User: The target is a predicted ester cyclase from Pseudomonadota.

Target sequence: MPALAARNLQPPDAGKIKEVYAPNVQWHGPLMKELYGTASVTHQTLALIGMIPDGAWLPQHICSNPCDEGGTKVAVRWIIEGHHLGYGELGKPTGERLFVMGMSHYHIINGKIVDEWVIYDHLALLAQIKLGQMEEA

Starting minibinder: GDIYELKQAALDFVLKLFVNGDDSDPDEAILILEIIFILLNIFYLKRRTDDDNDELEEFIEEYIEEELKEIIEAFEEFFEN

Structure prediction before any mutation:
Amino acid sequence: MPALAARNLQPPDAGKIKEVYAPNVQWHGPLMKELYGTASVTHQTLALIGMIPDGAWLPQHICSNPCDEGGTKVAVRWIIEGHHLGYGELGKPTGERLFVMGMSHYHIINGKIVDEWVIYDHLALLAQIKLGQMEEA
Amino acid sequence: GDIYELKQAALDFVLKLFVNGDDSDPDEAILILEIIFILLNIFYLKRRTDDDNDELEEFIEEYIEEELKEIIEAFEEFFEN
């Protein structure tokens, strides 16, 4: 794993986003969602922290290679473990234990992330909440 | 179990495509992964469903309709542009 990419893979700190992301970063999410700029990355980070404030982001597999067009490509498979303790796209907090697998791709130029792609197993989160609530009923 | 390992394998395959490939647009691979995850999760949930568990089956049906509609719209957008 490249040293610059390793430093940038500790995501829950919204205050470091301007240090690691280019101001014109292109962010790519599920379902072809595209966002632009560090404000968009900050919003995504804060939304995640809001839903799972005790979340631990744990990289599991990291690989990298130089990019033909310059810079470095870094890819990370990760997990997040925590509890559904806040509001967000998962609804009202349920307290359920959450575990989600996901992946991030980064294109890094001059020490800054200029492109990021994110996918995670969204249905698994919904299923965990549903199954947990059914067992508690 | 084996569903978790299948999800890991799919992700690791795409990780290597990204770093080793000369393709500049990983959005297609991500969309395919979304489909794979939906199918694996549905398979997992159906294995836990008894014939008499109407609440879980309704959840699966409602989720499938929403997610498949969004996936279809994303595919149409990707291939028409």

Advisor: All structures and binding outcomes here are computed rather than measured.

User: The first trial changes the binder with Arg48Leu + Tyr63His. What happens?

Advisor: It ranks about the same, so the starting design remains the template, the best design so far. In helix 2, Leu48 still meets target Leu131 but cannot form arginine's salt bridge to Glu135. In helix 3, His63 only grazes target Leu123 and Leu126, where tyrosine packed.

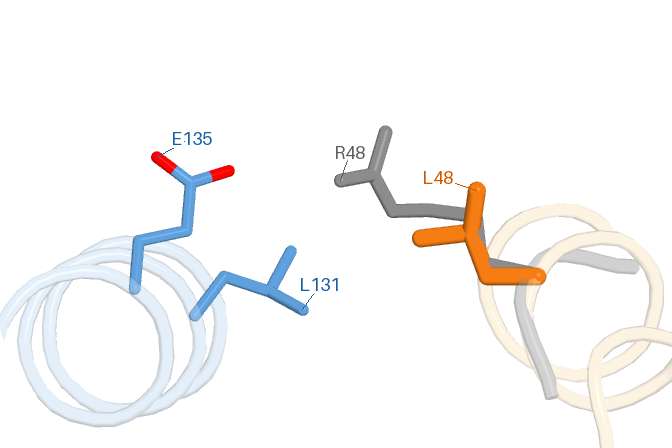
Arg48Leu near target Leu131 and Glu135, with the old side chain gray, the new one orange and target residues blue. Dashes in these pictures mark polar contacts in a single prediction; the text goes by what most predictions agree on, which may be fewer bonds.

User: What about Ala74Lys in helix 3?

Advisor: Predicted binding is essentially unchanged. Alanine rests against target Leu31, while lysine just brushes Leu31 and Met32, neither of which can pair with its charge.

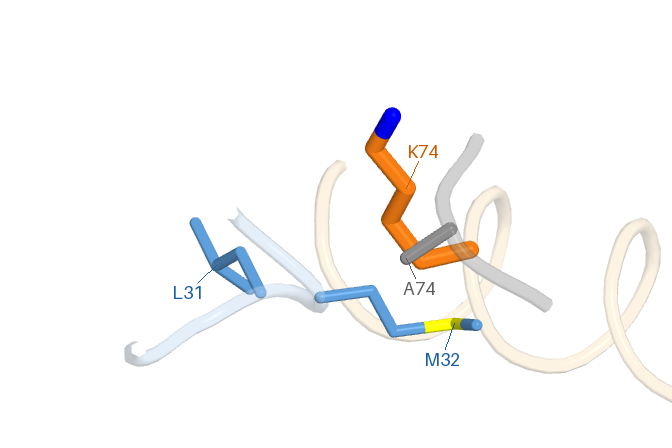
Ala74Lys beside target Leu31 and Met32.

User: And Glu55Arg + Glu67Tyr, both in helix 3?

Advisor: The pair ranks level with the template. Arg55 trades a salt bridge with target Lys130 for a hydrogen bond to its backbone. Tyr67 packs against target Leu31 and His122, where glutamate hardly reached His122. Gains and losses may cancel.

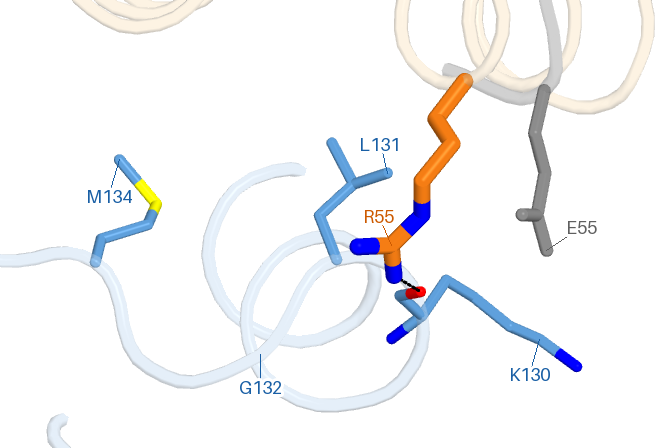
Glu55Arg with target Lys130, Leu131 and Met134.

User: How does Lys7Arg + Ser24Leu fare?

Advisor: It is expected to reduce affinity. In helix 1, Arg7 keeps the salt bridge to target Asp121 but loses lysine's contact with Met101. Loop position 24 has no lasting target contact either way. Lost packing or an exposed leucine could be responsible.

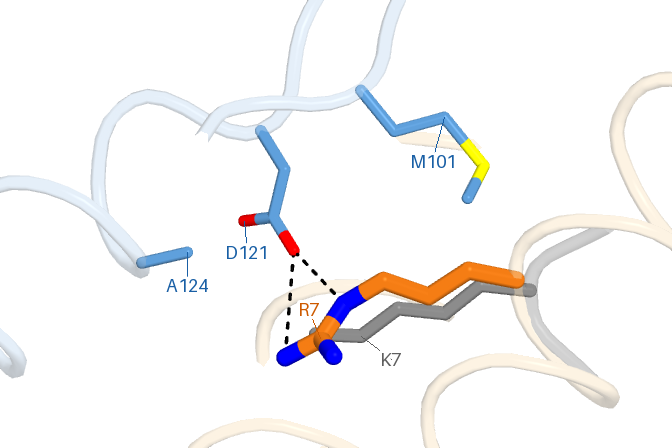
Lys7Arg near target Met101 and Asp121.

User: What does Asn41His + Phe59Trp do?

Advisor: This ranks worse. In helix 2, His41 retains the hydrogen bond to target Asp121 and adds packing, while Trp59 in helix 3 keeps phenylalanine's partners. However, binder Leu45 and Arg48 lose contact with the target helix, suggesting that the added bulk pushes it away.

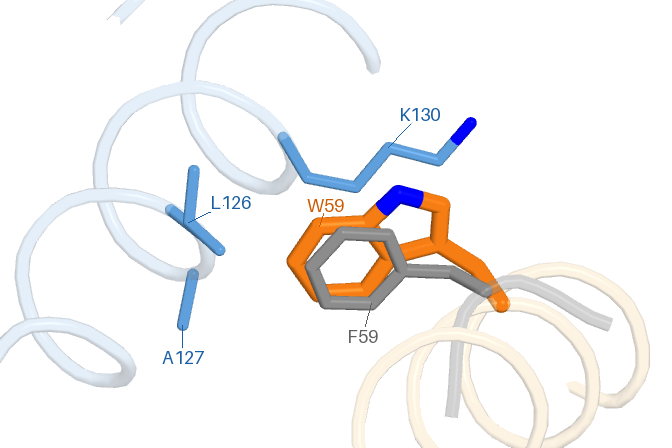
Phe59Trp against target Leu126, Ala127 and Lys130.

User: And Leu11Ala + Glu67Tyr?

Advisor: The pair is predicted to boost binding and becomes the template. In helix 1, Leu11 touched target Arg77, Met101, Gly102 and Met103; alanine keeps only Met103. Tyr67 packs against target His122, and binder Asp12, Ile30 and Phe37 gain contacts with the target's sheet. A smaller residue may let the helices settle closer, though neither change is tested alone.

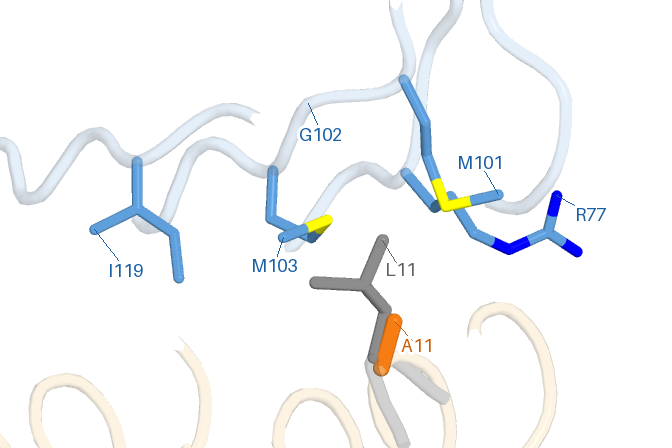
Leu11Ala facing target Arg77, Met101 and Met103.

User: What comes of Val19Leu + Ala74Leu?

Advisor: No real shift in affinity is expected. Position 19, in helix 1, keeps its backbone hydrogen bond to target Asn65 and exchanges Val74 for Ala75 as a neighbor. Leu74 reaches target Leu31 as well as Met32, but some sheet contacts elsewhere disappear.

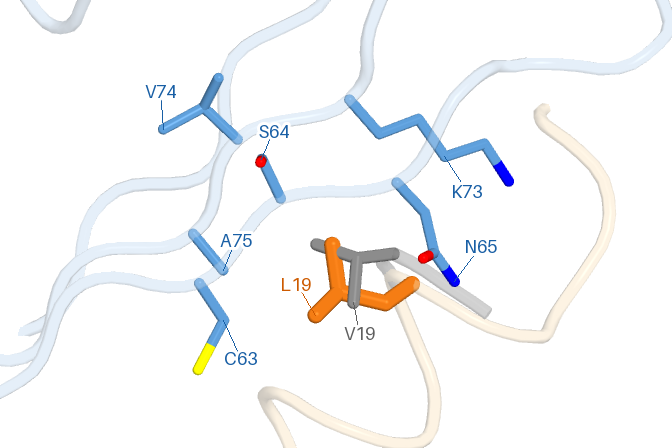
Val19Leu near target Cys63, Asn65 and Lys73.

User: How about Leu45Asn in helix 2?

Advisor: It is predicted to diminish binding sharply. Leucine packs against target Met134, whereas asparagine finds no stable partner. A short polar side chain probably suits this greasy patch poorly, and asparagine also tends to weaken helices.

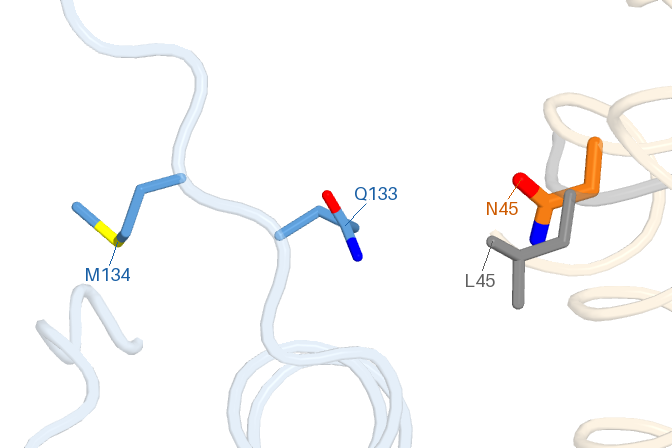
Leu45Asn beside target Gln133 and Met134.

User: What about Gly1Arg + Tyr44Ile?

Advisor: The design ranks worse. In helix 2, Tyr44 lay against target Met134, but isoleucine merely skims Glu135. At the binder's tip, arginine loses glycine's faint contact with target Ala137. Uncovering Met134 is a plausible cause, though the two changes cannot be separated.

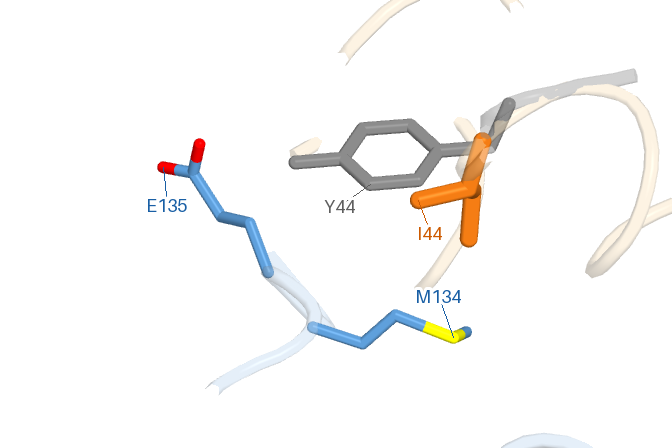
Tyr44Ile near target Met134 and Glu135.

User: And Gln8Ala in helix 1?

Advisor: This is expected to enhance affinity, and it joins the template. Like glutamine, alanine packs against target Arg77, which now also hydrogen-bonds to binder Tyr4. The smaller, helix-favoring side chain may make room for that pairing.

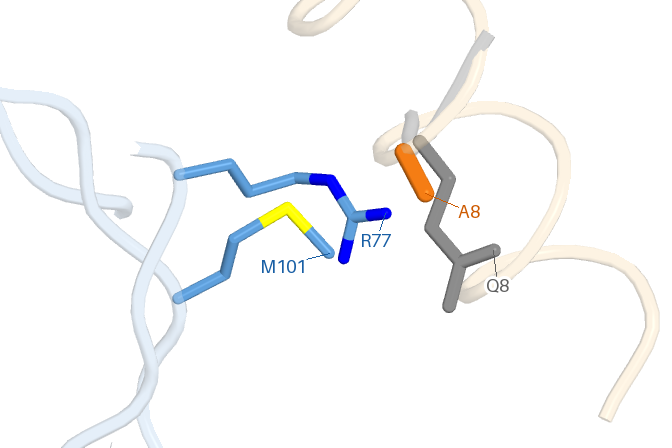
Gln8Ala near target Arg77 and Met101.

User: What does Ile30Gln do in helix 2?

Advisor: The ranking holds steady. Glutamine keeps isoleucine's contacts with target His105, Trp117 and Ile119 but loses Met103. Its methylene groups may partly replace the hydrophobic surface.

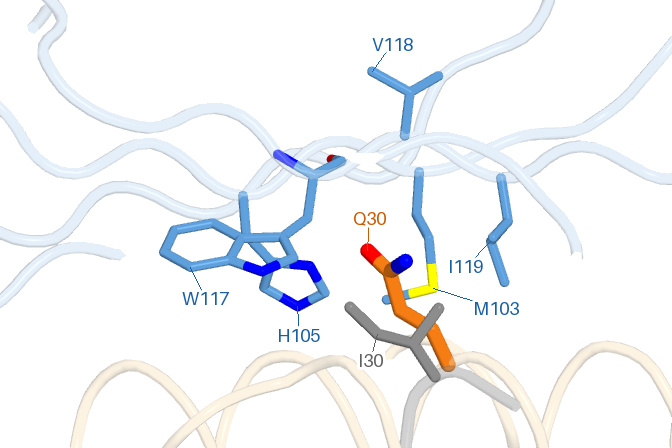
Ile30Gln with target Met103, His105, Trp117 and Ile119.

User: And Phe18Leu in helix 1?

Advisor: Predicted binding stays about level. Leucine gives up the ring's contacts with target Lys73, Tyr106 and Trp117, keeps His105 and gains Met103. An aromatic ring seems optional here.

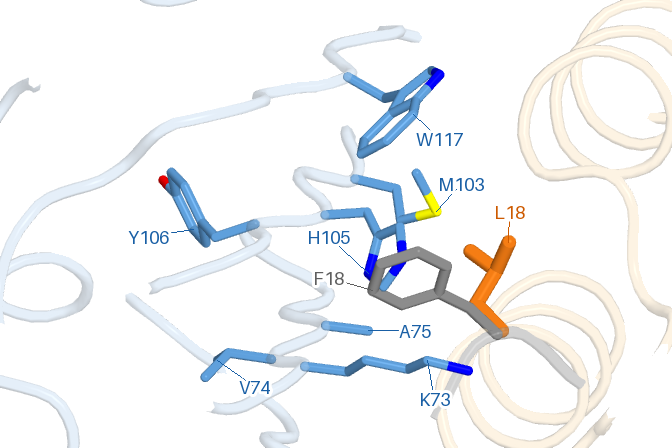
Phe18Leu among target Lys73, Met103, His105 and Trp117.

User: What about Ile30Gln + Arg48Lys?

Advisor: It ranks alongside the template. This time Gln30 retains all of isoleucine's partners. Lys48 leaves target Leu131 and only brushes Ala137, suggesting that arginine's packing there is dispensable.

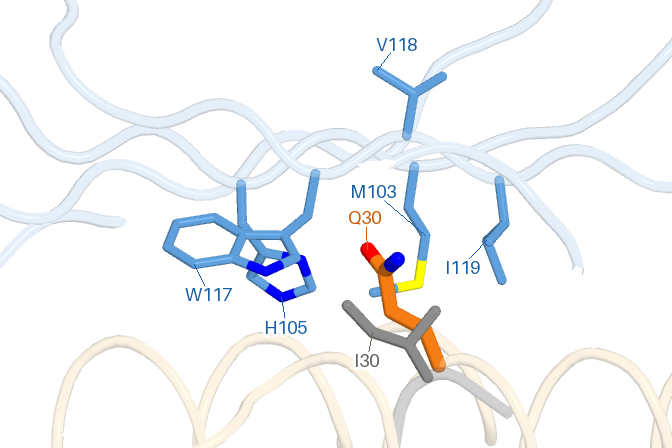
Ile30Gln near target His105, Trp117 and Ile119.

User: How does Phe18Tyr compare?

Advisor: Affinity is expected to stay much the same. Tyrosine preserves the ring's packing and adds hydrogen bonds, including to the backbone of target Tyr106 and His107. These may only repay the cost of taking polar groups out of water.

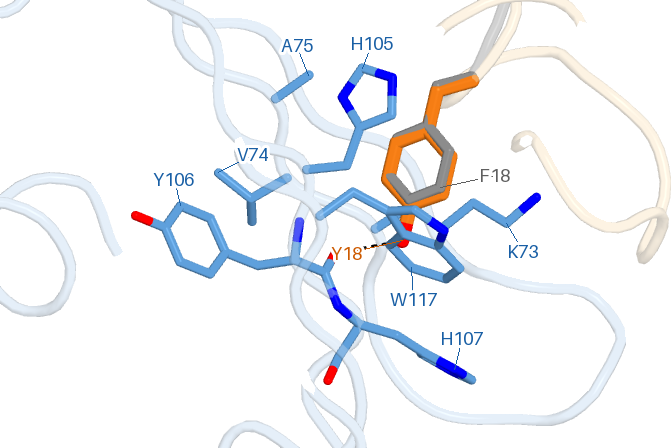
Phe18Tyr with target Lys73, Tyr106 and His107.

User: And Tyr63Gln?

Advisor: It ranks neither better nor worse. Glutamine keeps target Leu123 but loses Leu126 and the hydrogen bond to His122. New binder contacts around target Leu31 may compensate.

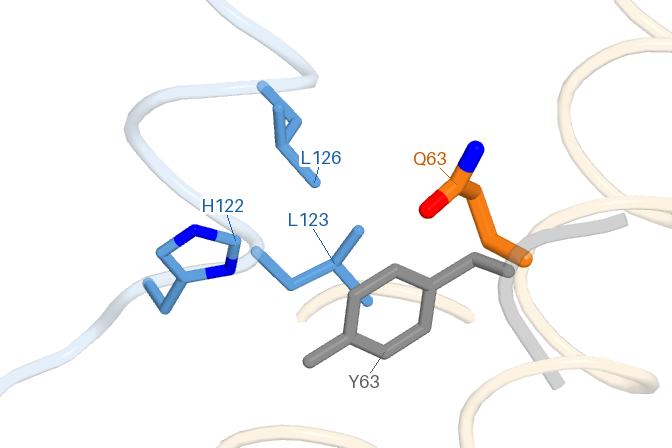
Tyr63Gln beside target His122, Leu123 and Leu126.

User: What happens with Asp27Glu + Ile38Leu, both in helix 2?

Advisor: Together they are predicted to diminish binding. Glu27 swaps aspartate's hydrogen bond to target Trp117 for one to His28, touches Met32 and stays near the like-charged target Glu34. Position 38 hardly contacts target Leu123 either way. The lost Trp117 bond may matter, but it is not tested alone.

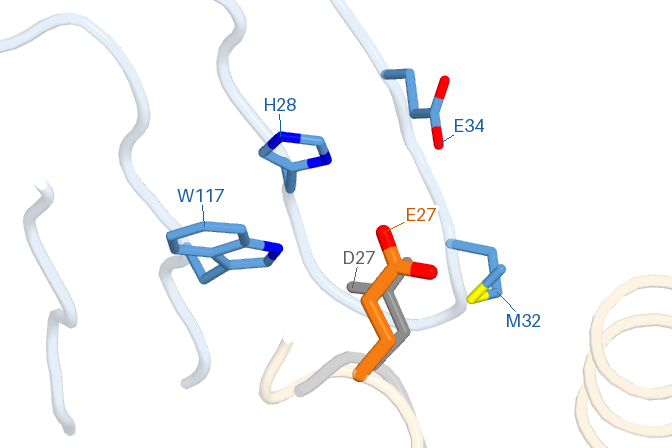
Asp27Glu near target His28, Glu34 and Trp117.

User: And Leu15Met + Phe37Leu?

Advisor: The prediction is essentially unchanged. In helix 1, Met15 keeps leucine's sheet contacts and extends to target His61 and Cys63. In helix 2, Leu37 touches target Met101 in place of Asp121. Both positions remain hydrophobic, which may explain the tolerance.

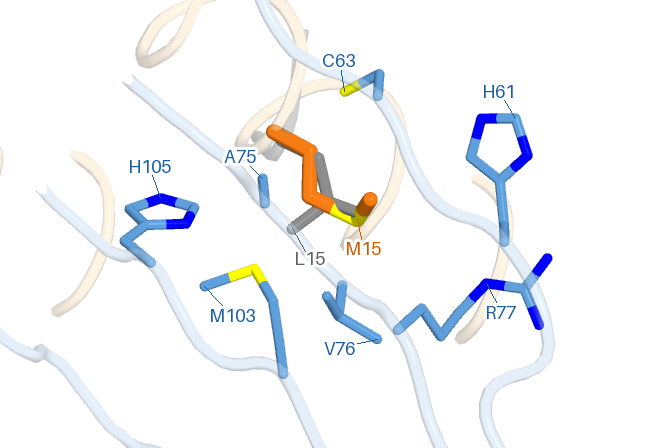
Leu15Met with target His61, Cys63, Arg77 and Met103.

User: What about Leu33Tyr in helix 2?

Advisor: It is expected to reduce affinity. Tyrosine still meets target Met103 and Ile119 and adds a hydrogen bond to His105, but binder Ile30 loses His105 and Tyr67 loses target Leu31. The larger ring may crowd the interface.

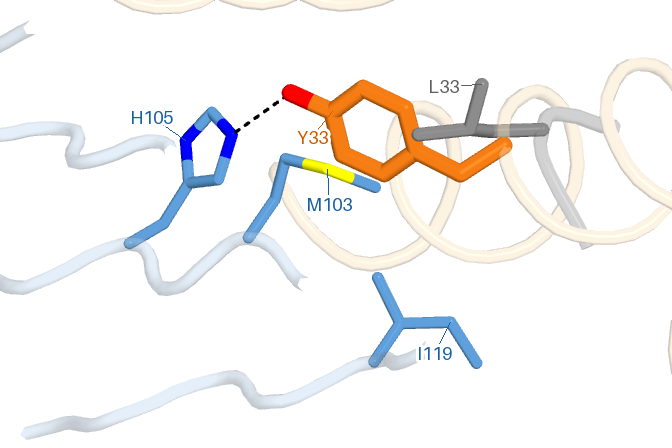
Leu33Tyr against target Met103, His105 and Ile119.

User: Which design is best overall, and what does this target want?

Advisor: The best carries Gln8Ala + Leu11Ala + Glu67Tyr. It ranks better than the start, and its interface is confidently predicted.

Final sequence: GDIYELKAAAADFVLKLFVNGDDSDPDEAILILEIIFILLNIFYLKRRTDDDNDELEEFIEEYIEEYLKEIIEAFEEFFEN

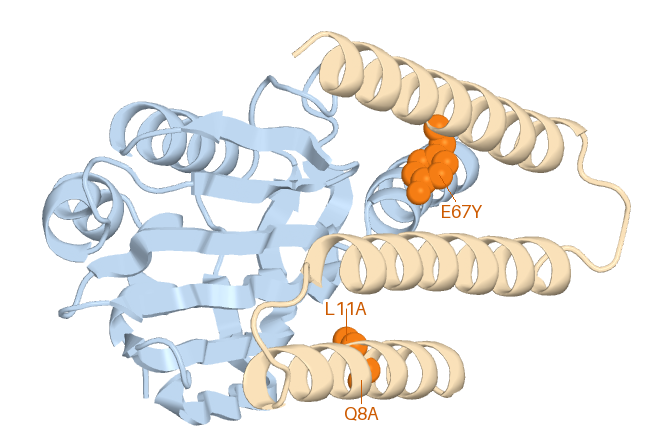
The final complex, with the target pale blue, the binder pale orange and the side chains that differ from the start as orange spheres.

The predictions favor a close hydrophobic fit on the target's sheet around Met103, His105, Trp117 and Ile119, supplied by binder Leu15, Phe18, Ile30 and Leu33. Near target Arg77, they favor alanine at position 8 and, in combination with Tyr67, at 11. Against the target helix spanning Leu123 to Met134, they favor Leu45 and Phe59, probably along with Tyr44.

The modelled polar anchors are binder Tyr4 and Asp12 with target Arg77, binder Lys7 and Asn41 with target Asp121, and binder Asp27 with target Trp117. Binder positions 18, 30, 48, 63 and 74 tolerate the alternatives tried.

The predictions argue most strongly against asparagine at 45, and also against tyrosine at 33 and, less certainly, added bulk at 41 and 59. Extra contacts or hydrogen bonds alone do not reliably improve predicted binding.